The target is RNA polymerase subunit sigma-70 from Bacillota, or possibly one domain of it: MKDEFIELYTGIYKDLYRYALYILCNKEDAEDAVSEAVVDAYAEFDKLRDKAAFRSWIFKILSIKCKRKIRGYVNRDDELDETVDAKVFKEAEDIAGKVDLRNAFARLDERERQILTLSVIAGYEGEEVSKIMDMNHNTVRTIKSRALEKMRKLLSV

The starting design is a minibinder of 71 residues: MIDYKNLSDDEILFLLDLPGMEPEDAKELLKEYEEFVKKNGKPSKEEMKKFREQAKKGGEKFVDELLAKNR

Computed backbone of the complex, before any changes:
């Protein structure tokens, strides 16, 4: 049980850290979010009935941790002023050296950001993204296309 | 130079991968990409795949360094 958790985690931990770092744009916060998600996942591992679902399961836990940290930054609901979101991601400039890229990404809505991050970080295809986001495959495709078009427009200025 | 008015989907995904790297590594990879485009024009799909793989490796390197500090 415990050795099985470690084995499964070892296969995906880089993806978890990359996801958190990308979403939070802060090294310390990303470490905290992953650590919290791993602690929760480890405590609940015996309740996971289908071990083939480990990746989507632990990513769901991690996404909740990341969402809470973002909410703590801006103290807001999902219907956010794009200007406020841009201000929150301004602090990531030193990590990537690309303020315009981070500002554009921050102006996407939450679902768009999560779907693009999964596509970028792990190269996840629609079926796996659908499982993680608990969404219809066609809905994922539509949101991804919309997100990419928004990024294209925002970056073209 | 990158043509930000005509970004392909793969170019957007490449650019989005850069924030997951150490800032200096990201700057160097972006510089390599910009020099490639200046000399050769927009990358083919296969060339773009190579750049995205470099970005992925850079992100994995960053995670490895992060975990090494926690020893």
């Amino acid at each position: 049980m415990k050795d099985e958790f470690i084995e499964l985690y070892t296969g995906i931990y880089k993806d978890l850290y990359r996801y958190a770092l990308y979403i939070l744009c802060n090294k310390e916060d990303a470490e905290d979010a992953v650590s919290e998600a791993v602690v929760d996942a480890y405590a609940e591992f015996d309740k996971l009935r289908d071990k083939a679902a480990f990746r989507s399961w632990i990513f769901k836990i991690l996404s909740i941790k990341c969402k809470r940290k973002i909410r703590g930054y801006v103290n807001r609901d999902d219907e956010l002023d794009e200007t406020v979101d841009a201000k929150v991601f301004k602090e990531a400039e030193d990590i990537a050296g690309k303020v315009d890229l981070r500002n554009a990404f921050a102006r996407l809505d939450e679902r768009e950001r999560q779907i693009l991050t999964l596509s970028v970080i792990a190269g996840y295809e629609g079926e796996e993204v659908s499982k993680i986001m608990d969404m219809n495959h066609n809905t994922v495709r539509t949101i991804k296309s919309r997100a990419l078009e928004k990024m294209r427009k925002l970056l073209s200025v | 130079m990158i043509d930000y008015k005509n970004l392909s989907d793969d170019e957007i995904l490449f650019l989005l991968d850069l924030p997951g790297m150490e800032p200096e590594d990201a700057k160097e990879l972006l510089k390599e990409y910009e020099e490639f485009v200046k000399k050769n024009g927009k990358p083919s799909k296969e060339e773009m795949k190579k750049f995205r793989e470099q970005a992925k490796k850079g992100g994995e390197k960053f995670v490895d360094e992060l975990l090494a500090k926690n020893r």

The site is mostly helical. The binder's first helix lies across a hydrophobic stretch of the target that includes Y22, L101, F105, V120, L148 and M151, with the target's R18 and R152 at its edges. The binder's third helix rests against the target's Y13, K14, Y17, L21 and K27, and its N-terminal loop reaches the target's L155.

Every verdict on binding comes from a predicted score for the interface, and the structures too are computed rather than measured. Each candidate is compared with the parent sequence, meaning the best design so far. Replacements always refer to the binder.

The first candidate combines S8W and L30Y, and it scores far below the parent sequence. Beforehand, S8 in the N-terminal loop only grazes the target's R152, and L30 in the second helix only grazes the target's K98. With both aromatic rings in place the binder has no reliably predicted position, so the contacts cannot show which replacement is responsible.

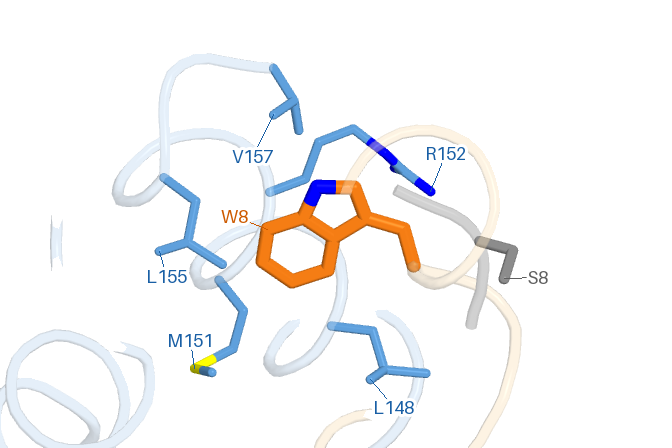
S8W near target L148, M151, R152, L155 and V157, with the old side chain in gray, the new one in orange and target residues in blue. Dashes in these pictures mark polar contacts in a single prediction; some don't hold up in repeat predictions, and the text doesn't count them.

With G20L and L30F, the modelled interaction gets stronger. G20, in the first helix, has no side chain and hardly meets the target's Y22, whereas leucine packs against target R18, Y22 and I121. F30 trades the glancing contact with target K98 for packing on target A96. Both plausibly bury more nonpolar surface, though neither can take the credit alone. The pair is carried forward.

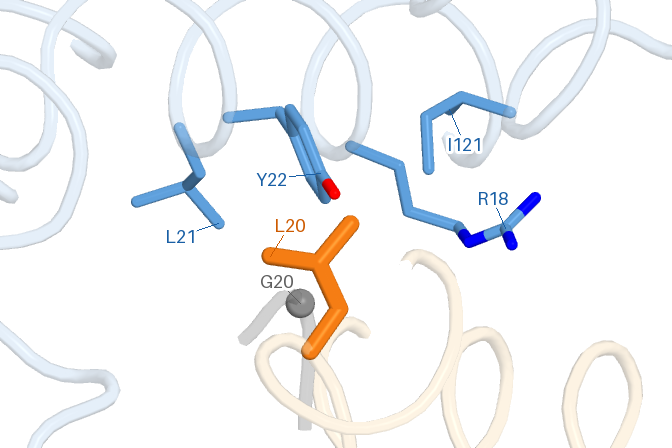
G20L with target R18, L21, Y22 and I121.

D9E outperforms the parent sequence in silico. Near the start of the first helix, aspartate packs on target L148 and forms a salt bridge with target R152. Glutamate keeps L148, but packs and pairs with target K144 instead. The charge is the same, so the extra methylene probably helps by reaching this other partner. Binder L13 also gains contact with target S119, and binder L16 with target L116. E9 joins the parent sequence.

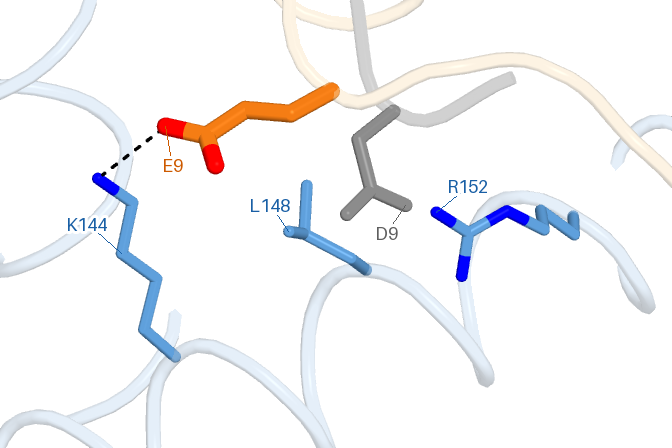
D9E with target K144, L148 and R152.

L7Y makes the modelled interaction much weaker. This loop residue hydrogen-bonds to target R152 through its backbone, and tyrosine preserves that bond. The losses lie elsewhere: binder I12 leaves target M151, and binder L15 leaves target L101. The ring may disturb how the first helix settles, although the contacts at position 7 do not explain the drop. L7 stays.

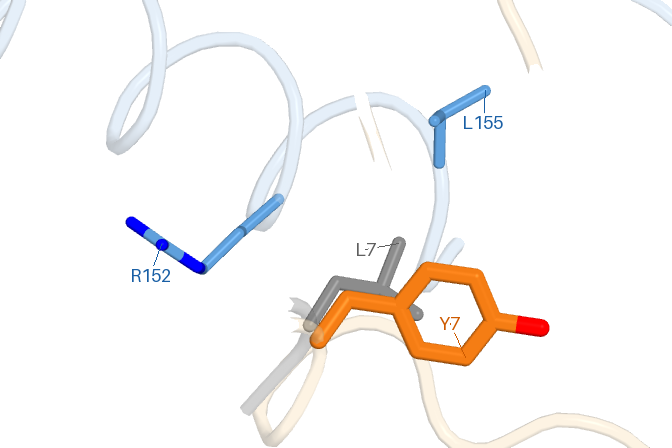
L7Y with target R152 and L155.

The candidate carrying L16I and P19M scores above the parent sequence. In the middle of the first helix, I16 retains leucine's backbone hydrogen bond to target Y22 and its packing on Y22, F105, L116 and V120, giving up only target M151. The larger change is at 19. Proline touches just target L101, while the long, flexible methionine packs on target F89, L101, R102 and F105 and makes a backbone hydrogen bond to R102. Binder D17 also gains a backbone bond to target Y22. Methionine looks the likelier contributor, but the replacements arrive together, and both are kept.

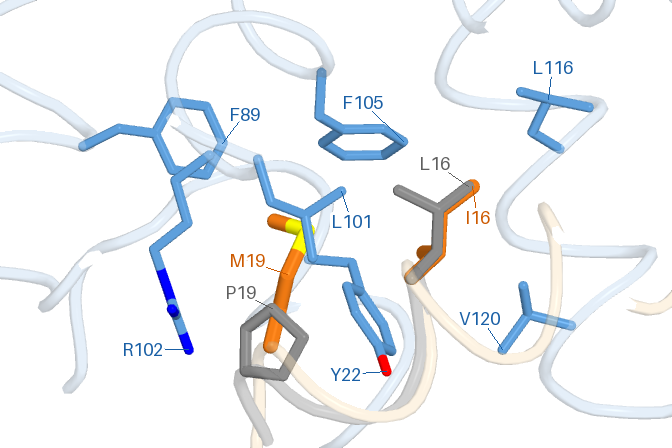
L16I and P19M with target Y22, F89, L101, R102, F105, L116 and V120.

P23A leaves the modelled interaction essentially unchanged. Proline, early in the second helix, brushes target E93, and alanine packs on target E91 instead. Exchanging one small contact for another at the rim seems to matter little. The parent sequence keeps P23.

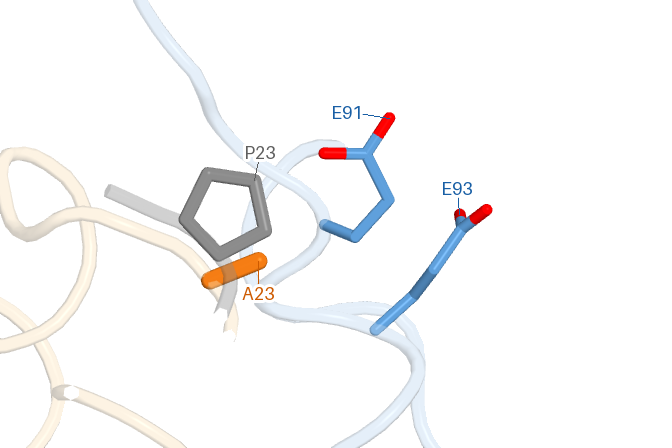
P23A with target E91 and E93.

Together, M19G and F30Q underperform by a wide margin in silico. Glycine gives up all of methionine's packing on target F89, L101, R102 and F105, as well as the bond to R102, and merely skims target K98. Glutamine at 30 still packs on target I95, and hydrogen-bonds to the backbone of target A96 where phenylalanine packed. Emptying the hydrophobic patch around 19 is the likelier cause, though it is not tested alone. Neither replacement is kept.

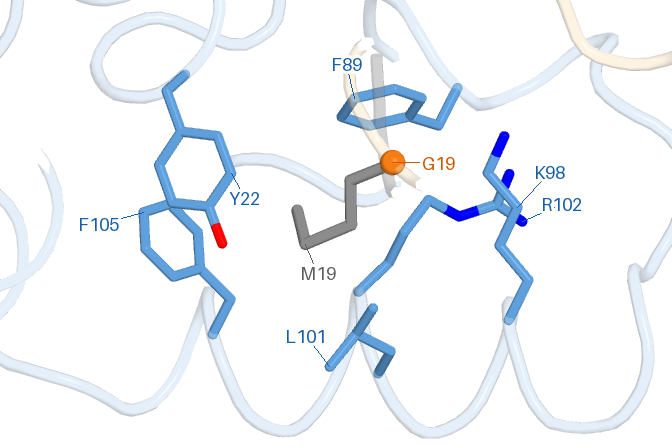
M19G with target Y22, F89, K98, L101, R102 and F105.

I12M scores below the parent sequence. Isoleucine in the first helix packs on target L148, M151 and R152. Methionine retains these and adds target L155, while binder Y4 loses contact with target S156. The longer side chain may crowd the neighbouring loop, or pay for its flexibility. Touching more residues does not guarantee a better prediction, and I12 stays.

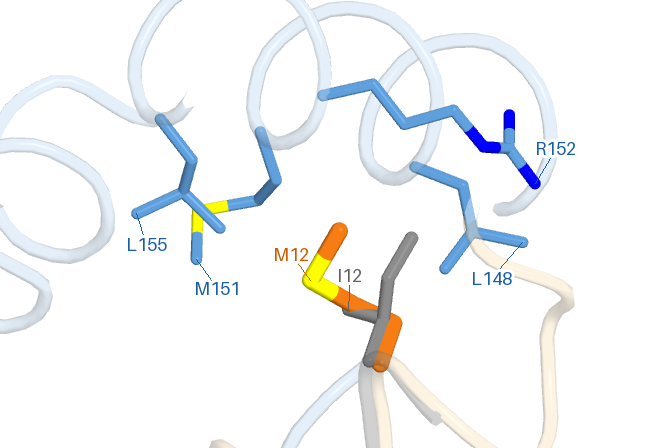
I12M with target L148, M151, R152 and L155.

Under I16L and L20G, which restore two starting residues, the modelled interaction gets weaker. Leucine at 16 keeps its backbone bond to target Y22 but no longer packs on that ring. Glycine at 20 replaces packing on target R18, L21 and Y22 with a backbone bond to Y22, and binder D17 loses its salt bridge to target R18. Thinner nonpolar cover around the tyrosine could account for the decline. I16 and L20 remain.

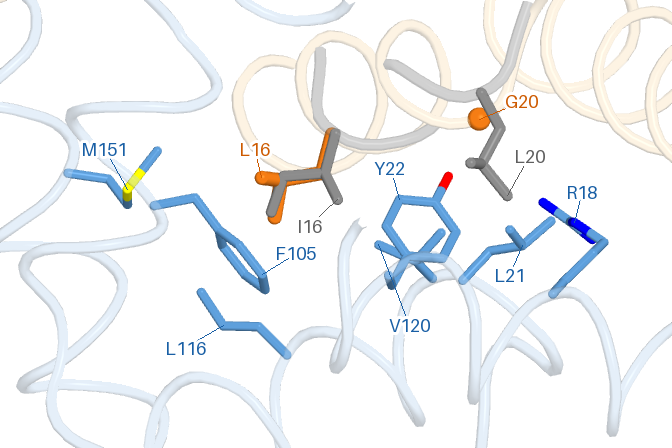
I16L and L20G with target R18, L21, Y22, F105, L116, V120 and M151.

L13V with E60L scores well below the parent sequence. In the first helix, the shorter valine holds target V120 but loses target S119. In the third helix, E60 packs on target K14 and lies near the like-charged target D15; leucine removes that repulsion and packs on target K14 and R18. Any benefit may be outweighed by poorer packing at 13, or by losing an acid beside basic residues. The two cannot be separated, and both are dropped.

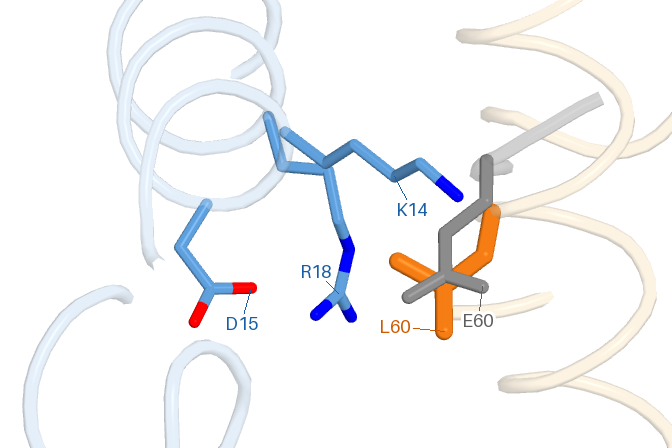
E60L with target K14, D15 and R18.

Y4Q and D64W make a candidate that badly underperforms in silico. In the parent sequence, Y4 in the loop packs on target L155 and S156 and hydrogen-bonds to the backbone of target A96, while D64 in the third helix forms a salt bridge with target K14. The replacements remove an aromatic ring at one end of the interface and a charge at the other. No dependable placement emerges, so neither loss can be singled out, and Y4 and D64 stay.

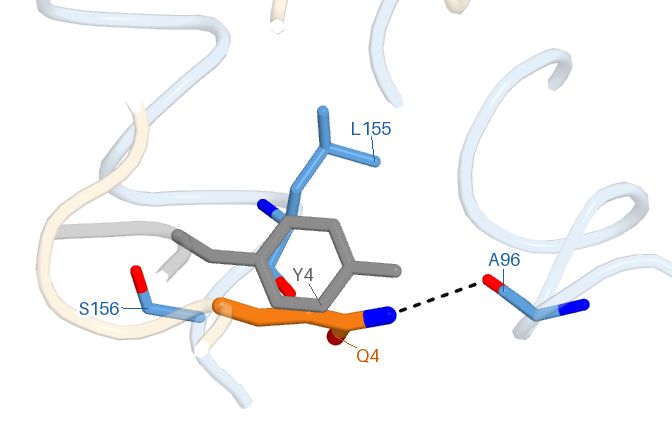
Y4Q with target A96, L155 and S156.

With E9F and L20Q, the modelled interaction weakens sharply. Phenylalanine packs on target S145, L148 and R152, but cannot replace glutamate's salt bridge to target K144. Glutamine hydrogen-bonds to target R18 and still packs on target Y22, yet loses leucine's packing on R18 and L21. Binder L13 also shifts from target S119 and V120 to L148. Putting a ring at a charged site and an amide at a nonpolar one may unseat the helix. The pair is discarded.

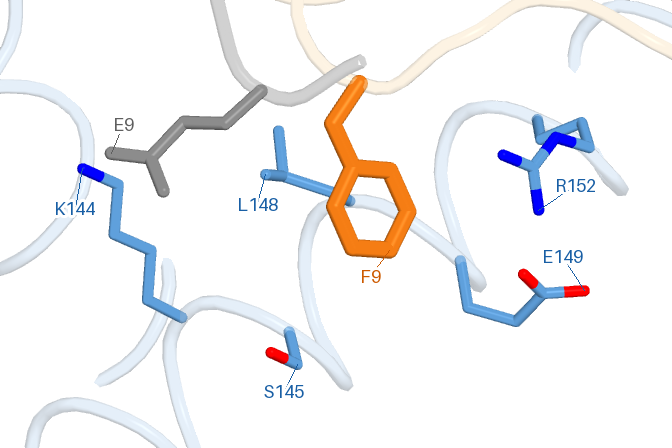
E9F with target K144, S145, L148, E149 and R152.

I16F falls far below the parent sequence in silico. The ring keeps target F105, L116 and V120 and adds target L101 and M151, but loses both the packing and the backbone bond to target Y22. Next door, binder D17 loses its bonds to target R18 and Y22. Since this is a single replacement, it suggests that the pocket takes a ring only by displacing the helix from its polar partners. I16 is retained.

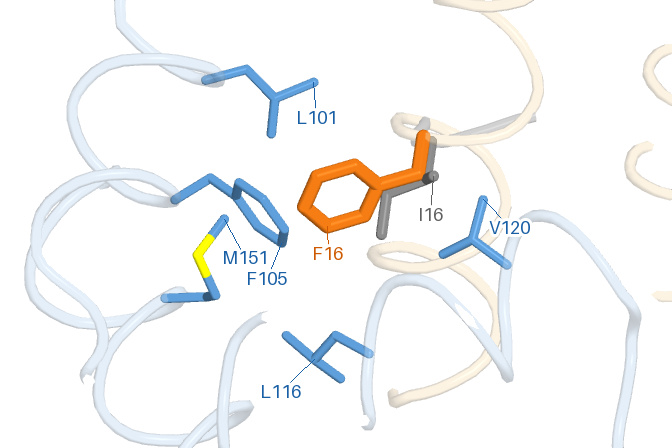
I16F with target L101, F105, L116, V120 and M151, the old binder laid onto the new pose.

For L18A with N70D, the modelled interaction gets weaker. L18 in the first helix packs on target I95, which alanine scarcely reaches. N70, near the end of the third helix, hydrogen-bonds to target E31, whereas aspartate makes no lasting contact, as might be expected of one acid facing another. Either loss could matter, and the parent sequence is unchanged.

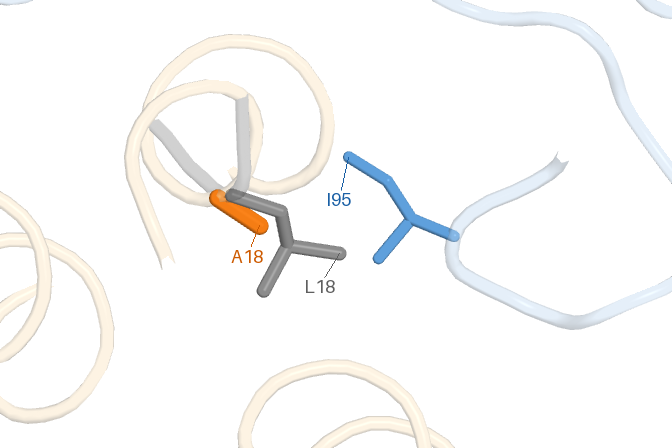
L18A with target I95.

The combination of I16Y and P23Y scores far below the parent sequence. Tyrosine at 16 keeps the backbone bond to target Y22 and packs on target F105, L116 and V120, but loses packing on Y22. Position 23 stays marginal, grazing target K98 instead of E93. Binder L18 and M19 also lose target I95 and F89, respectively. This fits a pocket too tight for an aromatic ring, although Y23 may contribute. Neither is carried forward.

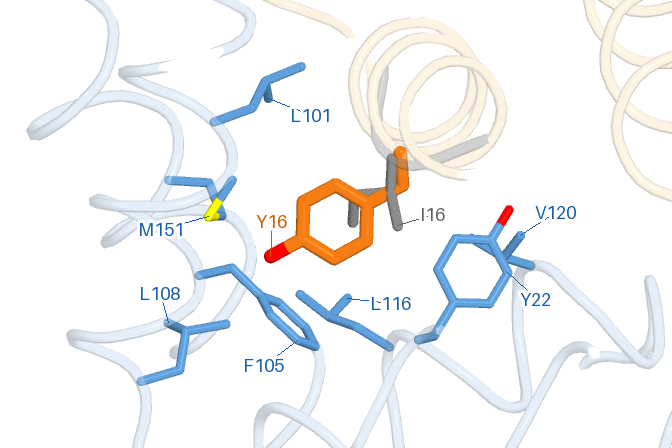
I16Y with target Y22, L101, F105, L108, L116, V120 and M151.

L15H and V63Q together underperform heavily in silico. Histidine in the first helix still packs on target L101, though it is more polar than leucine. In the third helix, valine sits against target K14 and Y17, and glutamine leaves both for target R18. Binder I16 also loses its backbone bond to target Y22. Both positions may prefer nonpolar side chains, and L15 and V63 are retained.

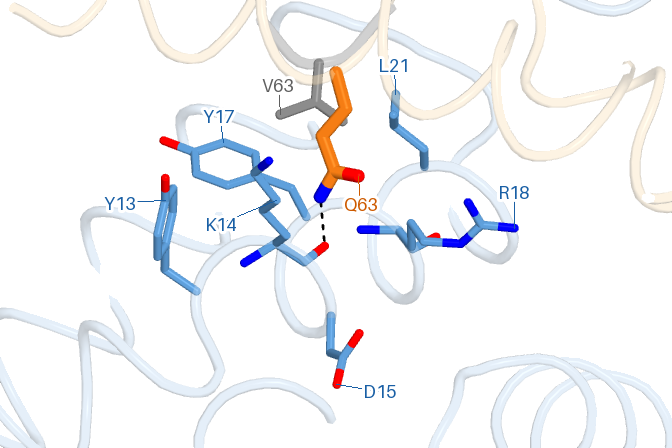
V63Q with target Y13, K14, D15, Y17, R18 and L21.

The modelled interaction becomes much weaker with L7F and V63G. Phenylalanine keeps the loop's backbone bond to target R152, as tyrosine did. Glycine loses valine's packing on target K14 and Y17, and tends to destabilize a helix. The salt bridges from binder E9 and D17 cannot be assumed to compensate, as E9 loses packing on target K144 and D17 parts from target R18. Since L7Y alone scores poorly, glycine need not be the whole explanation. Both replacements are dropped.

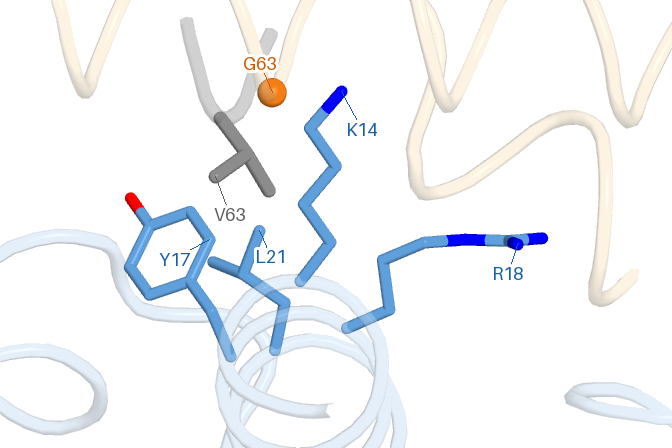
V63G with target K14, Y17, R18 and L21.

D17I scores far below the parent sequence. Aspartate in the first helix forms a salt bridge with target R18 and a backbone hydrogen bond to target Y22. Isoleucine loses both and packs on target V120 instead, while binder R52 loses its bond to the backbone of V120. The acid appears to anchor the helix in a way that nonpolar packing cannot replace, and D17 stays.

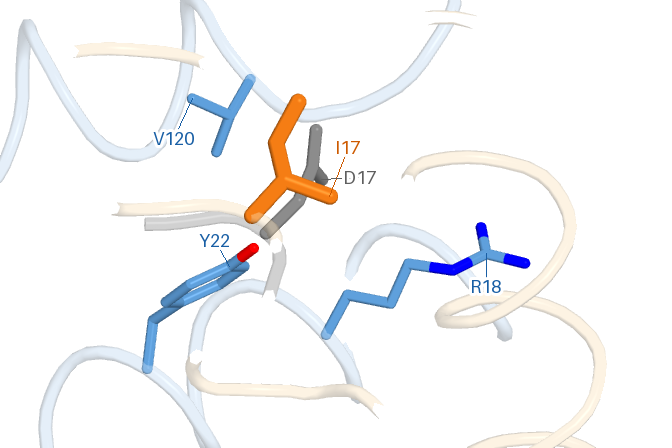
D17I with target R18, Y22 and V120.

The best design carries D9E, L16I, P19M, G20L and L30F. It scores far above the starting design, and its interface is predicted with confidence: MIDYKNLSEDEILFLIDLMLMEPEDAKELFKEYEEFVKKNGKPSKEEMKKFREQAKKGGEKFVDELLAKNR

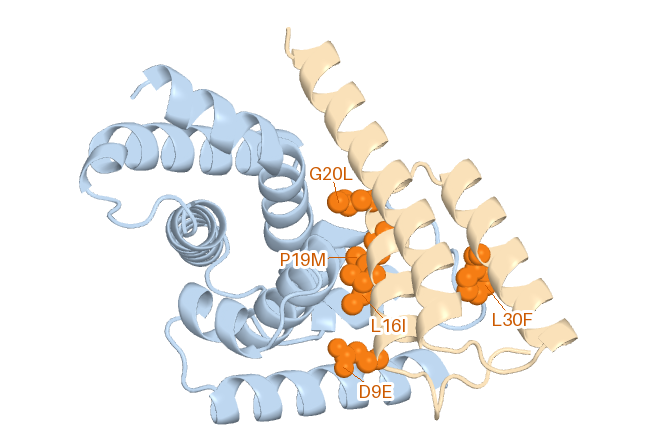
The final complex, with the target in pale blue, the binder in pale orange and side chains that differ from the start as orange spheres.

The predictions favor a first helix that fills the target's hydrophobic surface with aliphatic side chains. Position 16 suits isoleucine, among target Y22, F105, L116 and V120. Position 19 suits a long methionine reaching target F89, L101, R102 and F105, and position 20 a leucine against target R18, L21 and Y22. Isoleucine is preferred to methionine at 12. Two acids flank this core, and have the support of single replacements: glutamate at 9 for target K144, and aspartate at 17 for target R18.

On evidence from paired replacements only, the predictions also favor keeping binder Y4, L13, L15, L18 and F30, along with a third helix that offers V63 to target Y17, D64 to target K14 and N70 to target E31. Position 23 tolerates alanine without gain. The changes to avoid, as modelled, are aromatic rings at 7 or 16, loss of the acids, and glycine or polar side chains where nonpolar ones now pack.